The target is an anti-sigma factor from Cyclobacteriaceae.

Target sequence: MEKEPTNGEKKLTCGDKAACMQLLEMILDGQADDDQCAQLESKLEKCLPCFEYYHLEKTIREVMKSKCTNKEVPKDLLSNIREIIAKA

Starting binder sequence: GKKLLKKLFKIAKEAKSEEEKADKLIEVAQDIYELLKKNPKLARFVKRELKSKRVKRFAKKEGIDEKSPFGQLGMIILNVLRYLRKLERKEASN

Folding the sequences together gives this model.
Amino acid sequence: MEKEPTNGEKKLTCGDKAACMQLLEMILDGQADDDQCAQLESKLEKCLPCFEYYHLEKTIREVMKSKCTNKEVPKDLLSNIREIIAKA
Amino acid sequence: GKKLLKKLFKIAKEAKSEEEKADKLIEVAQDIYELLKKNPKLARFVKRELKSKRVKRFAKKEGIDEKSPFGQLGMIILNVLRYLRKLERKEASN
């Protein structure tokens, strides 16, 4: 009833950030089944930076696969980006 | 790159439809261009990854149209993110 959570800063600690990022790469490469993905997602939620990357990657993939968007990437800008990568 | 990452994380968190997500990724494309211009190591990394068999196999597996503008922009963004994650892992190791 009066048990409100403390509104202090929530610092989610990731015990081993490098290992967490390696687990993230496994999930993103599709090396986990649905059950393993759910288990790994739960672990990622306790490591905020890894969870943010996971969610972002999924969001970008959704847009890349979308066939219903009528939005257009400015061709000049995309061409400029591709040119700088090609000349690198 | 932290400014770009914060913007991208905000898009993923706050955008509610595929159309809004697409709009926001288009907005970030200028930031991607500027980052690549300022960071030759990043540009070389993305160039190498875009030609790799791993990326080509990924696009085929995911059903991504590599000729579409969103396919191209998204693939560039994903490889920029891969580079940034590699830097974070390197820092966390030592």
């Amino acid at each position: 009833m009066e048990k409100e959570p403390t509104n202090g800063e929530k610092k989610l600690t990731c015990g081993d950030k490098a290992a967490c990022m390696q687990l993230l790469e496994m999930i993103l490469d599709g090396q986990a089944d649905d059950d393993q993905c759910a288990q790994l997602e739960s672990k990622l939620e306790k490591c905020l930076p890894c969870f943010e990357y996971y969610h972002l990657e999924k969001t970008i993939r959704e847009v890349m696969k979308s066939k219903c968007t009528n939005k257009e990437v400015p061709k000049d800008l995309l061409s400029n980006i591709r040119e700088i990568i090609a000349k690198a | 790159g932290k400014k770009l990452l914060k913007k991208l994380f905000k898009i993923a968190k706050e955008a509610k439809s595929e159309e809004e997500k697409a709009d926001k990724l288009i907005e970030v494309a200028q930031d991607i261009y500027e980052l690549l211009k300022k960071n030759p190591k990043l540009a070389r990394f993305v160039k190498r990854e875009l030609k790799s068999k791993r990326v080509k196999r990924f696009a085929k597996k995911e059903g991504i149209d590599e000729k579409s503008p969103f396919g191209q922009l998204g693939m560039i963004i994903l490889n920029v993110l891969r580079y940034l994650r590699k830097l974070e892992r390197k820092e966390a190791s030592n």

Every structure described here, and every gain, loss or tie, is a computational estimate rather than a measurement.

## Trial 1: E19K, E62Q, M75W, R85I

Binder E19 and E62 form salt bridges with target K71 and K65, and binder M75 touches target M64. Binder R85 lies against target M21 and Y53 and pairs with E25 and E57. Do E19K, E62Q, M75W and R85I disrupt association?

No, predicted association is about the same. These salt bridges vanish, but I85 meets target M21, L24 and Y53, so hydrophobic contact may compensate. Only improvements carry forward, leaving the starting design as the incumbent.

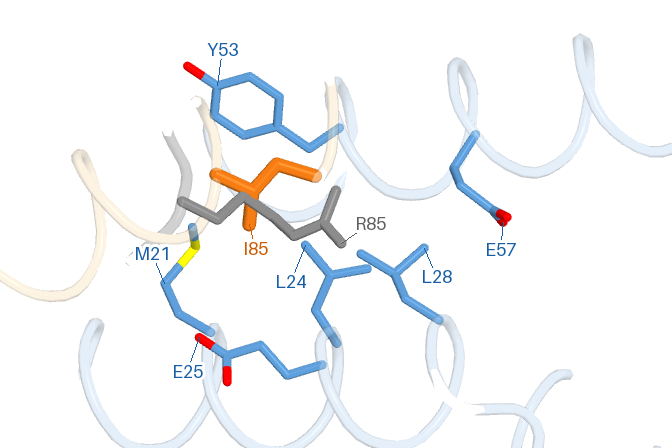
R85I near target M21, E25, Y53 and E57, with the old side chain gray, the new one orange and target residues blue. These views use one predicted model apiece and draw its polar contacts as dashes; the text follows the consensus of the predictions, so the two can differ.

## Trial 2: L25W, Q30Y, Q72Y, R85M

Binder L25 touches target I60 and V63, binder Q30 touches target L77, and binder Q72 hydrogen-bonds to target R82. How do L25W, Q30Y, Q72Y and R85M affect recognition?

Predicted recognition suffers. The three aromatics reach no new partners, Y72 loses the hydrogen bond, and M85 exchanges salt bridges for target L24 and L28. Added bulk may not repay the lost polar contacts.

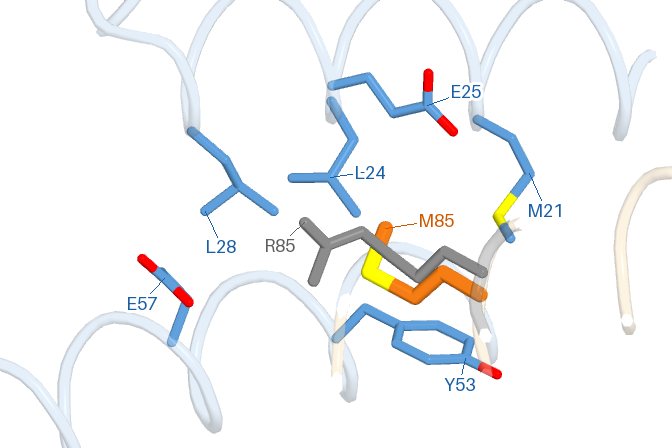
R85M near target M21, L24, L28 and Y53.

## Trial 3: A12V, L36I, A43D, V46A

Binder A12 sits against target H55, L56 and T59. Binder L36 and V46 touch target I85, which binder A43 only grazes. Is binding gained or reduced with A12V, L36I, A43D and V46A?

Predicted binding is greatly reduced, and no reliable bound arrangement emerges. Crowding at position 12 or charge near a hydrophobic patch could contribute, but there are no contacts to check.

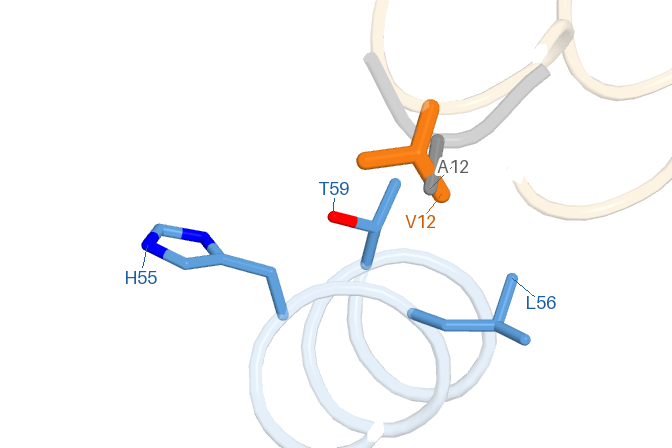
A12V with target H55, L56 and T59.

## Trial 4: L5V, L84F

Binder L5 rests against target Y53, which binder L84 only brushes. Is the L5V, L84F variant better, worse or tied?

Better, by prediction, and it becomes the incumbent. V5 still touches target Y53 and F84 remains peripheral, while binder I32 gains target I81. The helices may settle differently, but the contacts do not clearly explain the gain.

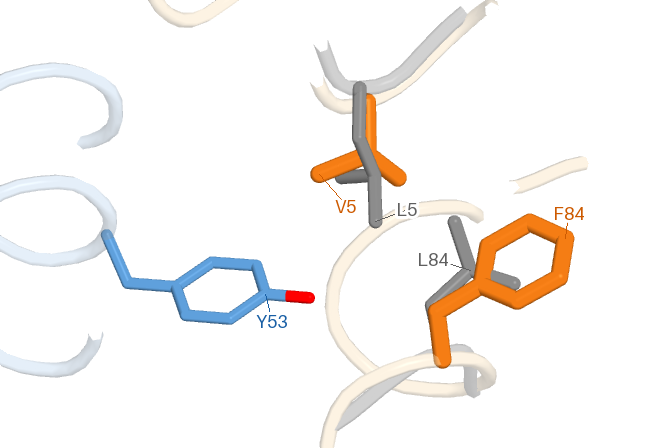
L5V and L84F around target Y53.

## Trial 5: L36M, R85Y

Binder L36 touches target I85, and binder R85 still pairs with target E25 and E57. Does the L36M, R85Y variant retain, exceed or fall short of the incumbent's binding?

It is predicted to fall short. M36 adds target I84, while Y85 reaches target L28 and hydrogen-bonds to the backbone of E25. The ring may be a poor substitute for a flexible, charged side chain.

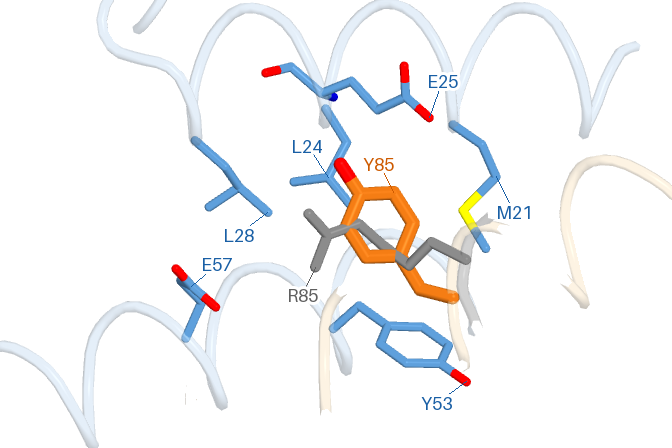
R85Y near target M21, E25, L28 and Y53.

## Trial 6: Y33H, K47M, P69V, E88V

Binder Y33 spans target L77, N80, I81 and I84, and binder K47 hydrogen-bonds to the backbone of target A86 and A88. Binder P69 touches target V73, while binder E88 bonds with target K17 and Y53. What do Y33H, K47M, P69V and E88V do to the complex?

They are predicted to weaken it. V69 keeps its partner, but H33 retains only target N80 and I81, and neither M47 nor V88 can supply the old polar bonds. The cost may be spread across several sites.

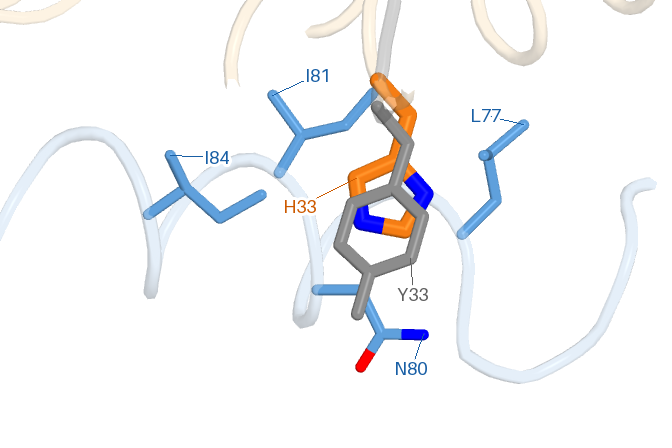
Y33H with target L77, N80, I81 and I84.

## Trial 7: F9K, L25I

Binder F9 lies against target E52, Y53 and L56, and binder L25 against target I60 and V63. Do F9K and L25I disrupt association?

Yes, in the prediction they do. K9 forms a salt bridge with target E52 but leaves Y53 and L56, and I25 loses target I60. The new charge pair probably cannot replace that hydrophobic cover.

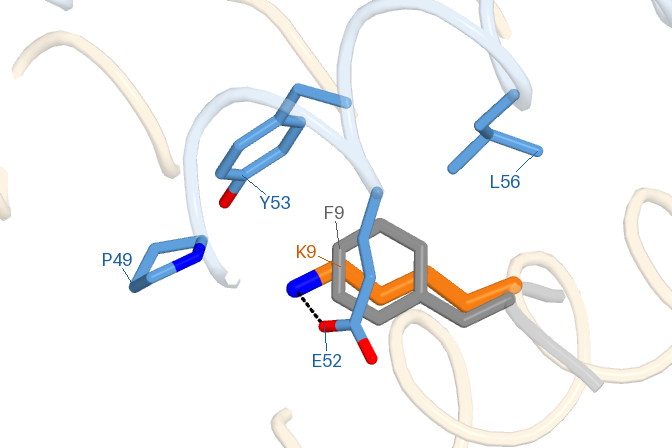
F9K with target E52, Y53 and L56.

## Trial 8: F9M, Y33R, R44F, I76L

Binder F9 and Y33 cover the patches around target L56 and I81, respectively. Binder R44 touches target A88, and binder I76 touches target I81 and I85. What happens to recognition with F9M, Y33R, R44F and I76L?

Predicted recognition declines. M9 keeps its partners, but R33 loses target I84, L76 loses target I85, and F44 scarcely reaches target A88. Thinner coverage of the target's C-terminal end is a plausible cause.

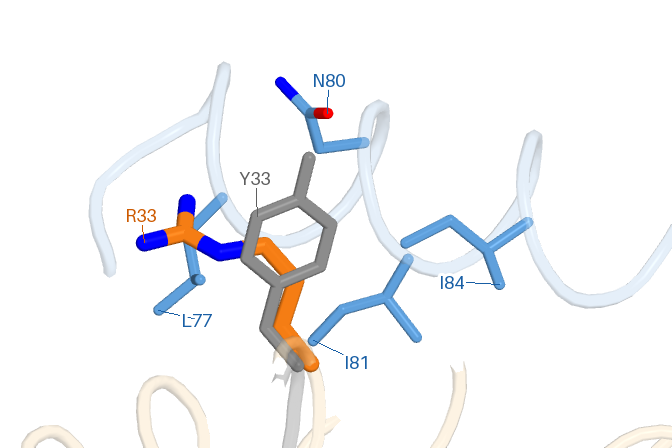
Y33R with target L77, N80, I81 and I84.

## Trial 9: K21Y, A29G, I32M, K47E

Binder K21 touches target T59 and pairs with E62. Binder A29 and I32 meet target L77 and I81, respectively, and binder K47 bonds to the target's C-terminal backbone. Is binding gained or reduced with K21Y, A29G, I32M and K47E?

Reduced, according to the prediction. Y21 gains target I60 and V63 but loses the salt bridge, while G29 and M32 make only faint contact. E47 loses the backbone bonds, probably because glutamate cannot donate hydrogen bonds to carbonyls.

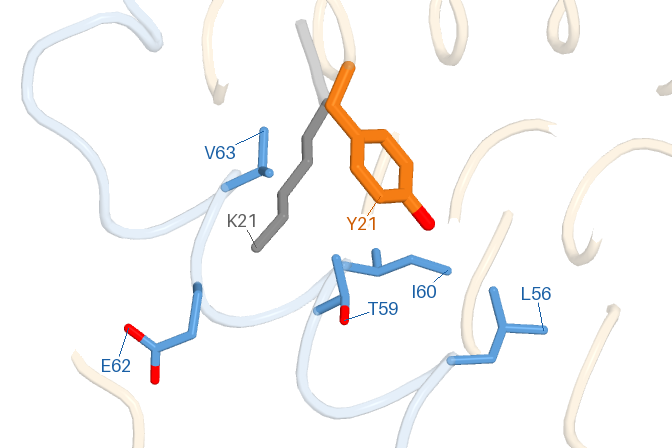
K21Y with target T59, I60, E62 and V63.

## Trial 10: E19D, K37R, L50M, R85H

Binder E19 pairs with target K71, binder K37 and L50 touch target I84 and I85, respectively, and binder R85 bridges target E25 and E57. Is the variant with E19D, K37R, L50M and R85H better, worse or tied?

It is predicted to be worse. D19 keeps its salt bridge and R37 its partner, but M50 has no stable target contact. Shorter, mostly neutral H85 pairs with neither glutamate. Either loss could matter.

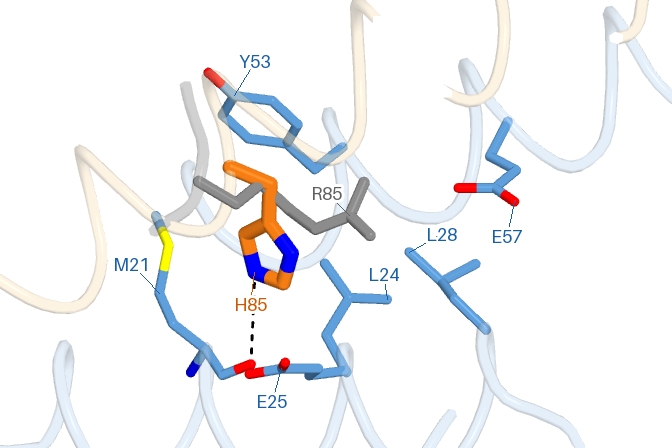
R85H near target M21, E25, Y53 and E57.

## Trial 11: A29Y, F58Y

Binder A29 touches target L77, and binder F58 touches target R61. Does the A29Y, F58Y variant retain, exceed or fall short of the incumbent's binding?

Its predicted binding falls short. Y29 adds target V73, L78 and I81, and Y58 hydrogen-bonds to target E57, yet binder L25 loses target I60. A large ring at position 29 may wedge the surfaces apart despite its added contacts.

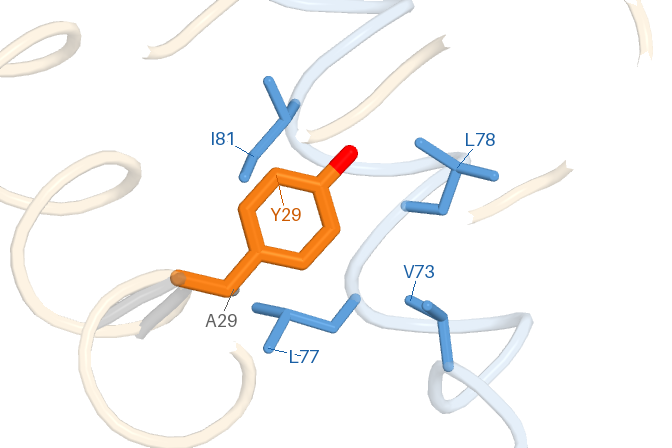
A29Y among target V73, L77, L78 and I81.

## Trial 12: Y33I, E62D, F70L, R85P

Binder Y33 and R85 have their original partners, binder E62 pairs with target R61 and K65, and binder F70 touches target V63, T69, K71 and V73. What do Y33I, E62D, F70L and R85P do to the complex?

They greatly weaken it in the prediction. I33 keeps its partners, D62 pairs only with target R61, and L70 retains target V63 and V73. P85 loses its salt bridges and is the likeliest culprit, since proline tends to break a helix.

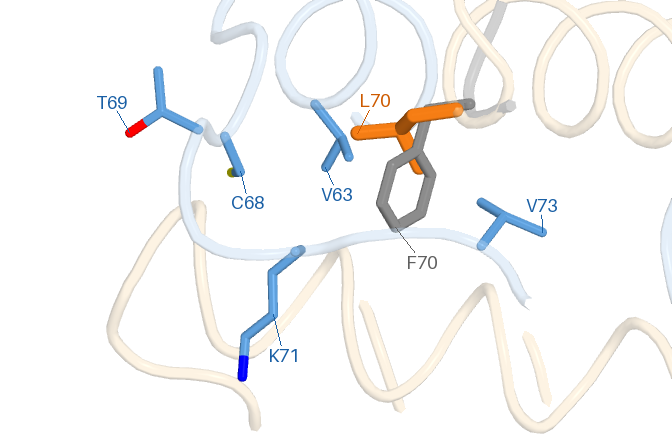
F70L with target V63, T69, K71 and V73.

## Trial 13: K13R, K61R, F70L, L78R

Binder K13 and K61 only skim target H55 and G30, respectively. Binder F70 lies against target V63 through V73, and binder L78 touches target E57, I60 and M64. Do K13R, K61R, F70L and L78R disrupt association?

No, predicted association is promoted, making this the incumbent. R13 pairs with target E52. R78 keeps the leucine's contacts and takes over the salt bridge to target E57 from binder R85, despite target R61 nearby. Binder R61 stays peripheral, and L70 keeps target V63 and V73.

Arginine plausibly suits position 78 because its long stem covers hydrophobic surface while its tip reaches an acid, though no change is tested alone.

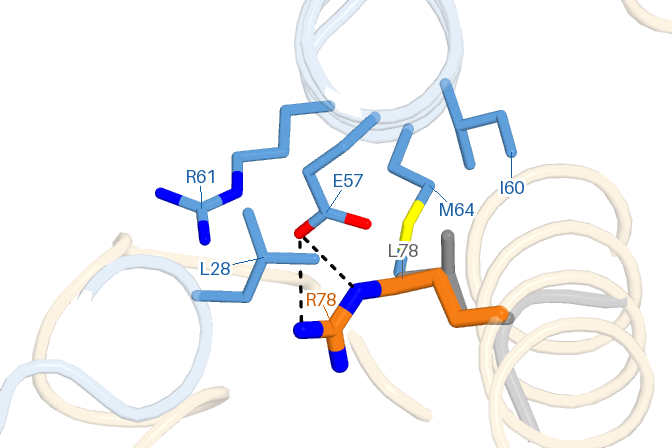
L78R with target E57, I60, R61 and M64.

## Trial 14: L8V, F9E, K21I, R89K

Binder L8 and F9 share target L56, binder K21 pairs with target E62, and binder R89 touches target M21 and Q22. How do L8V, F9E, K21I and R89K affect recognition?

Predicted recognition suffers badly. V8 keeps target L56, but I21 loses the salt bridge and K89 has no lasting contact. E9 gives up the ring's contacts and puts negative charge beside target E52, probably a double penalty.

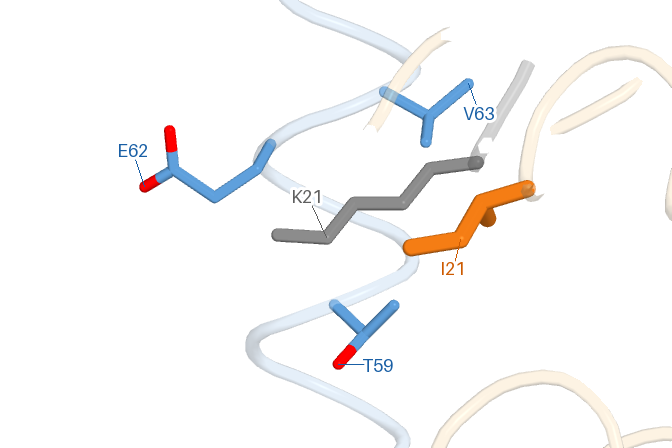
K21I with target T59, E62 and V63.

## Trial 15: A12M, K21N, D23E, Y33H

Binder A12 touches target H55 and L56, binder K21 pairs with target E62, binder D23 meets target K71, and binder Y33 covers the patch around target I81. Is binding gained or reduced with A12M, K21N, D23E and Y33H?

The prediction is reduced binding. M12 shifts from target H55 to T59, N21 lacks the salt bridge, and E23 hardly reaches target K71. H33 keeps the tyrosine's partners this time, though its more polar ring may suit them less well.

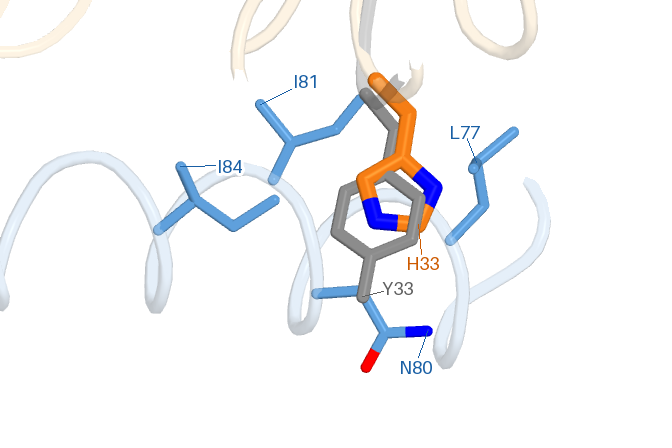
Y33H against target L77, N80, I81 and I84.

## Trial 16: R85H, R89Y

Binder R85 touches target M21 and Y53 and pairs with E25, while binder R89 meets target M21 and Q22. Is the R85H, R89Y variant better, worse or tied?

Worse, as computed. H85 adds target L24 and L28, and Y89 trades target Q22 for A18. The salt bridges from position 85 to target E25 and from binder E88 to target K17 disappear, which may outweigh the new contacts.

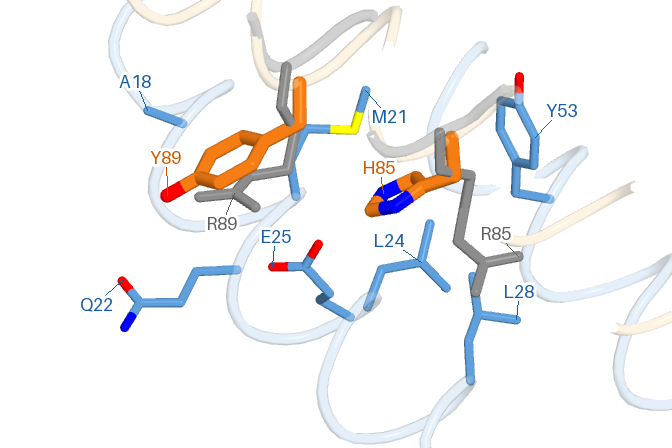
R85H and R89Y near target A18, M21, E25 and Y53.

## Trial 17: A43G, R85K, E88A, R89K

Binder A43 grazes target I85 and A88. Binder R85, E88 and R89 together engage target K17, M21, Q22, E25 and Y53. With A43G, R85K, E88A and R89K, does the design retain, exceed or fall short of the incumbent's binding?

It is predicted to fall far short. K85 still pairs with target E25, but A88 and K89 on the binder lose their hold, and G43 may loosen its helix. Keeping that salt bridge is apparently not enough.

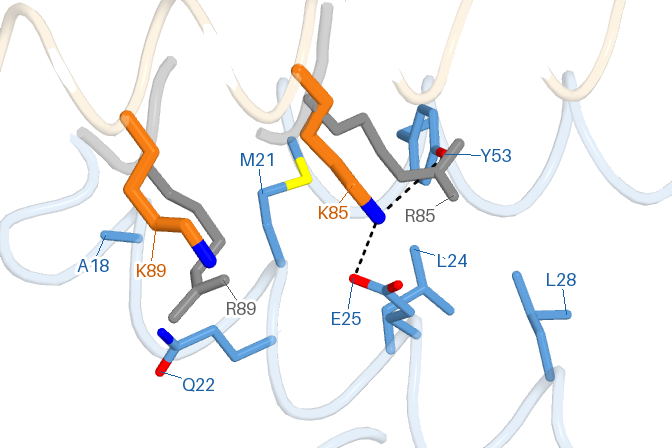
R85K and R89K near target M21, Q22, E25 and Y53.

## Trial 18: E18A, K21R, Y33F, E88D

Binder E18 sits near the like-charged target E62, with which binder K21 pairs. Binder Y33 spans target L77 to I84, and binder E88 bonds with target K17 and Y53. What do E18A, K21R, Y33F and E88D do to the complex?

Nothing notable is predicted, so the incumbent stays. R21 and F33 preserve their contacts, suggesting that the tyrosine hydroxyl is dispensable. D88 keeps target Y53 but loses K17, perhaps offset by E18A removing a repulsion.

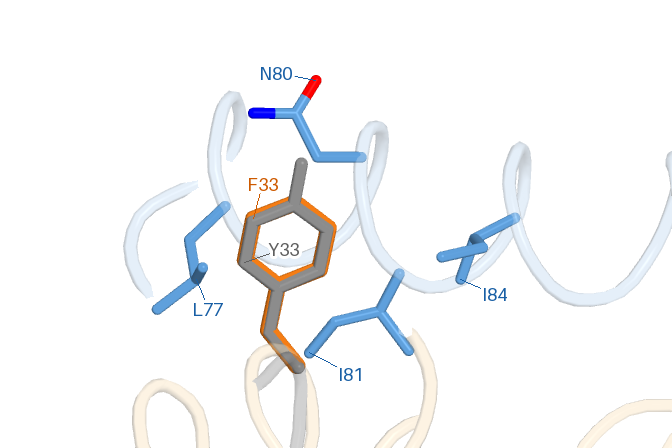
Y33F with target L77, N80, I81 and I84.

## Trial 19: V5A, D23L, L25F, L36M

Binder V5 touches target Y53, and binder D23 touches target K71. Binder L25 meets target I60 and V63, and binder L36 meets target I84 and I85. Do V5A, D23L, L25F and L36M disrupt association?

No, predicted association is essentially unaffected. F25 adds target L56 and T59, and L23 moves to target T69 and E72. Meanwhile, A5 recedes from target Y53 and M36 loses target I84, so gains and losses may cancel.

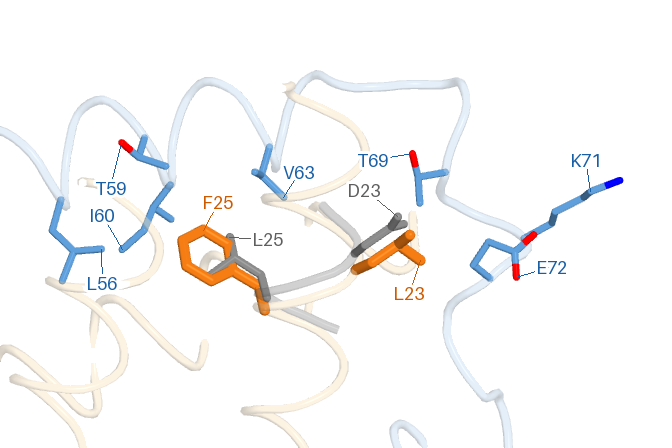
L25F and D23L with target L56, T59, I60, V63, T69 and E72.

## What the predictions favor

The best design overall comes from trial 13 and carries L5V, K13R, K61R, F70L, L78R and L84F.

Final binder sequence: GKKLVKKLFKIAREAKSEEEKADKLIEVAQDIYELLKKNPKLARFVKRELKSKRVKRFAKREGIDEKSPLGQLGMIIRNVLRYFRKLERKEASN

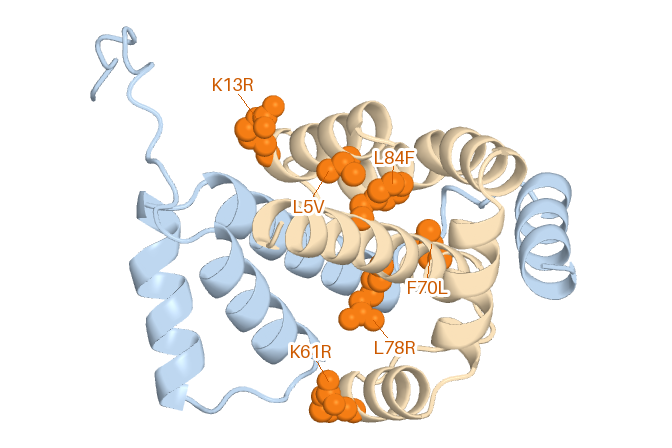
The final complex, with the target pale blue, the binder pale orange and the changed side chains as orange spheres.

Because the changes come in groups, preferences at single positions are inferences. The predictions favor hydrophobic cover along the target's helices: phenylalanine at binder position 9 against target Y53 and L56, leucine or phenylalanine at 25 against target I60 and V63, and tyrosine or phenylalanine at 33 against target L77, I81 and I84. Binder L36, V46, L50 and I76 cover target I85, and alanine appears to suit binder positions 12 and 29.

Around these patches, they favor long, charged side chains. Binder R13, K21 (or arginine), R78 and R85 pair with target E52, E62, E57 and E25, respectively. Binder K47 bonds to the target's C-terminal backbone, binder E88 engages target K17 and Y53, and binder R89 covers target M21. Isoleucine is the only replacement at 85 seen in a tie, and all others appear in losing variants.

The predictions argue against charge at binder position 9, bulk at 12 or 29, proline within the last helix, and stripping the contacts at 88 and 89 together. Touching more target residues does not by itself improve predicted binding.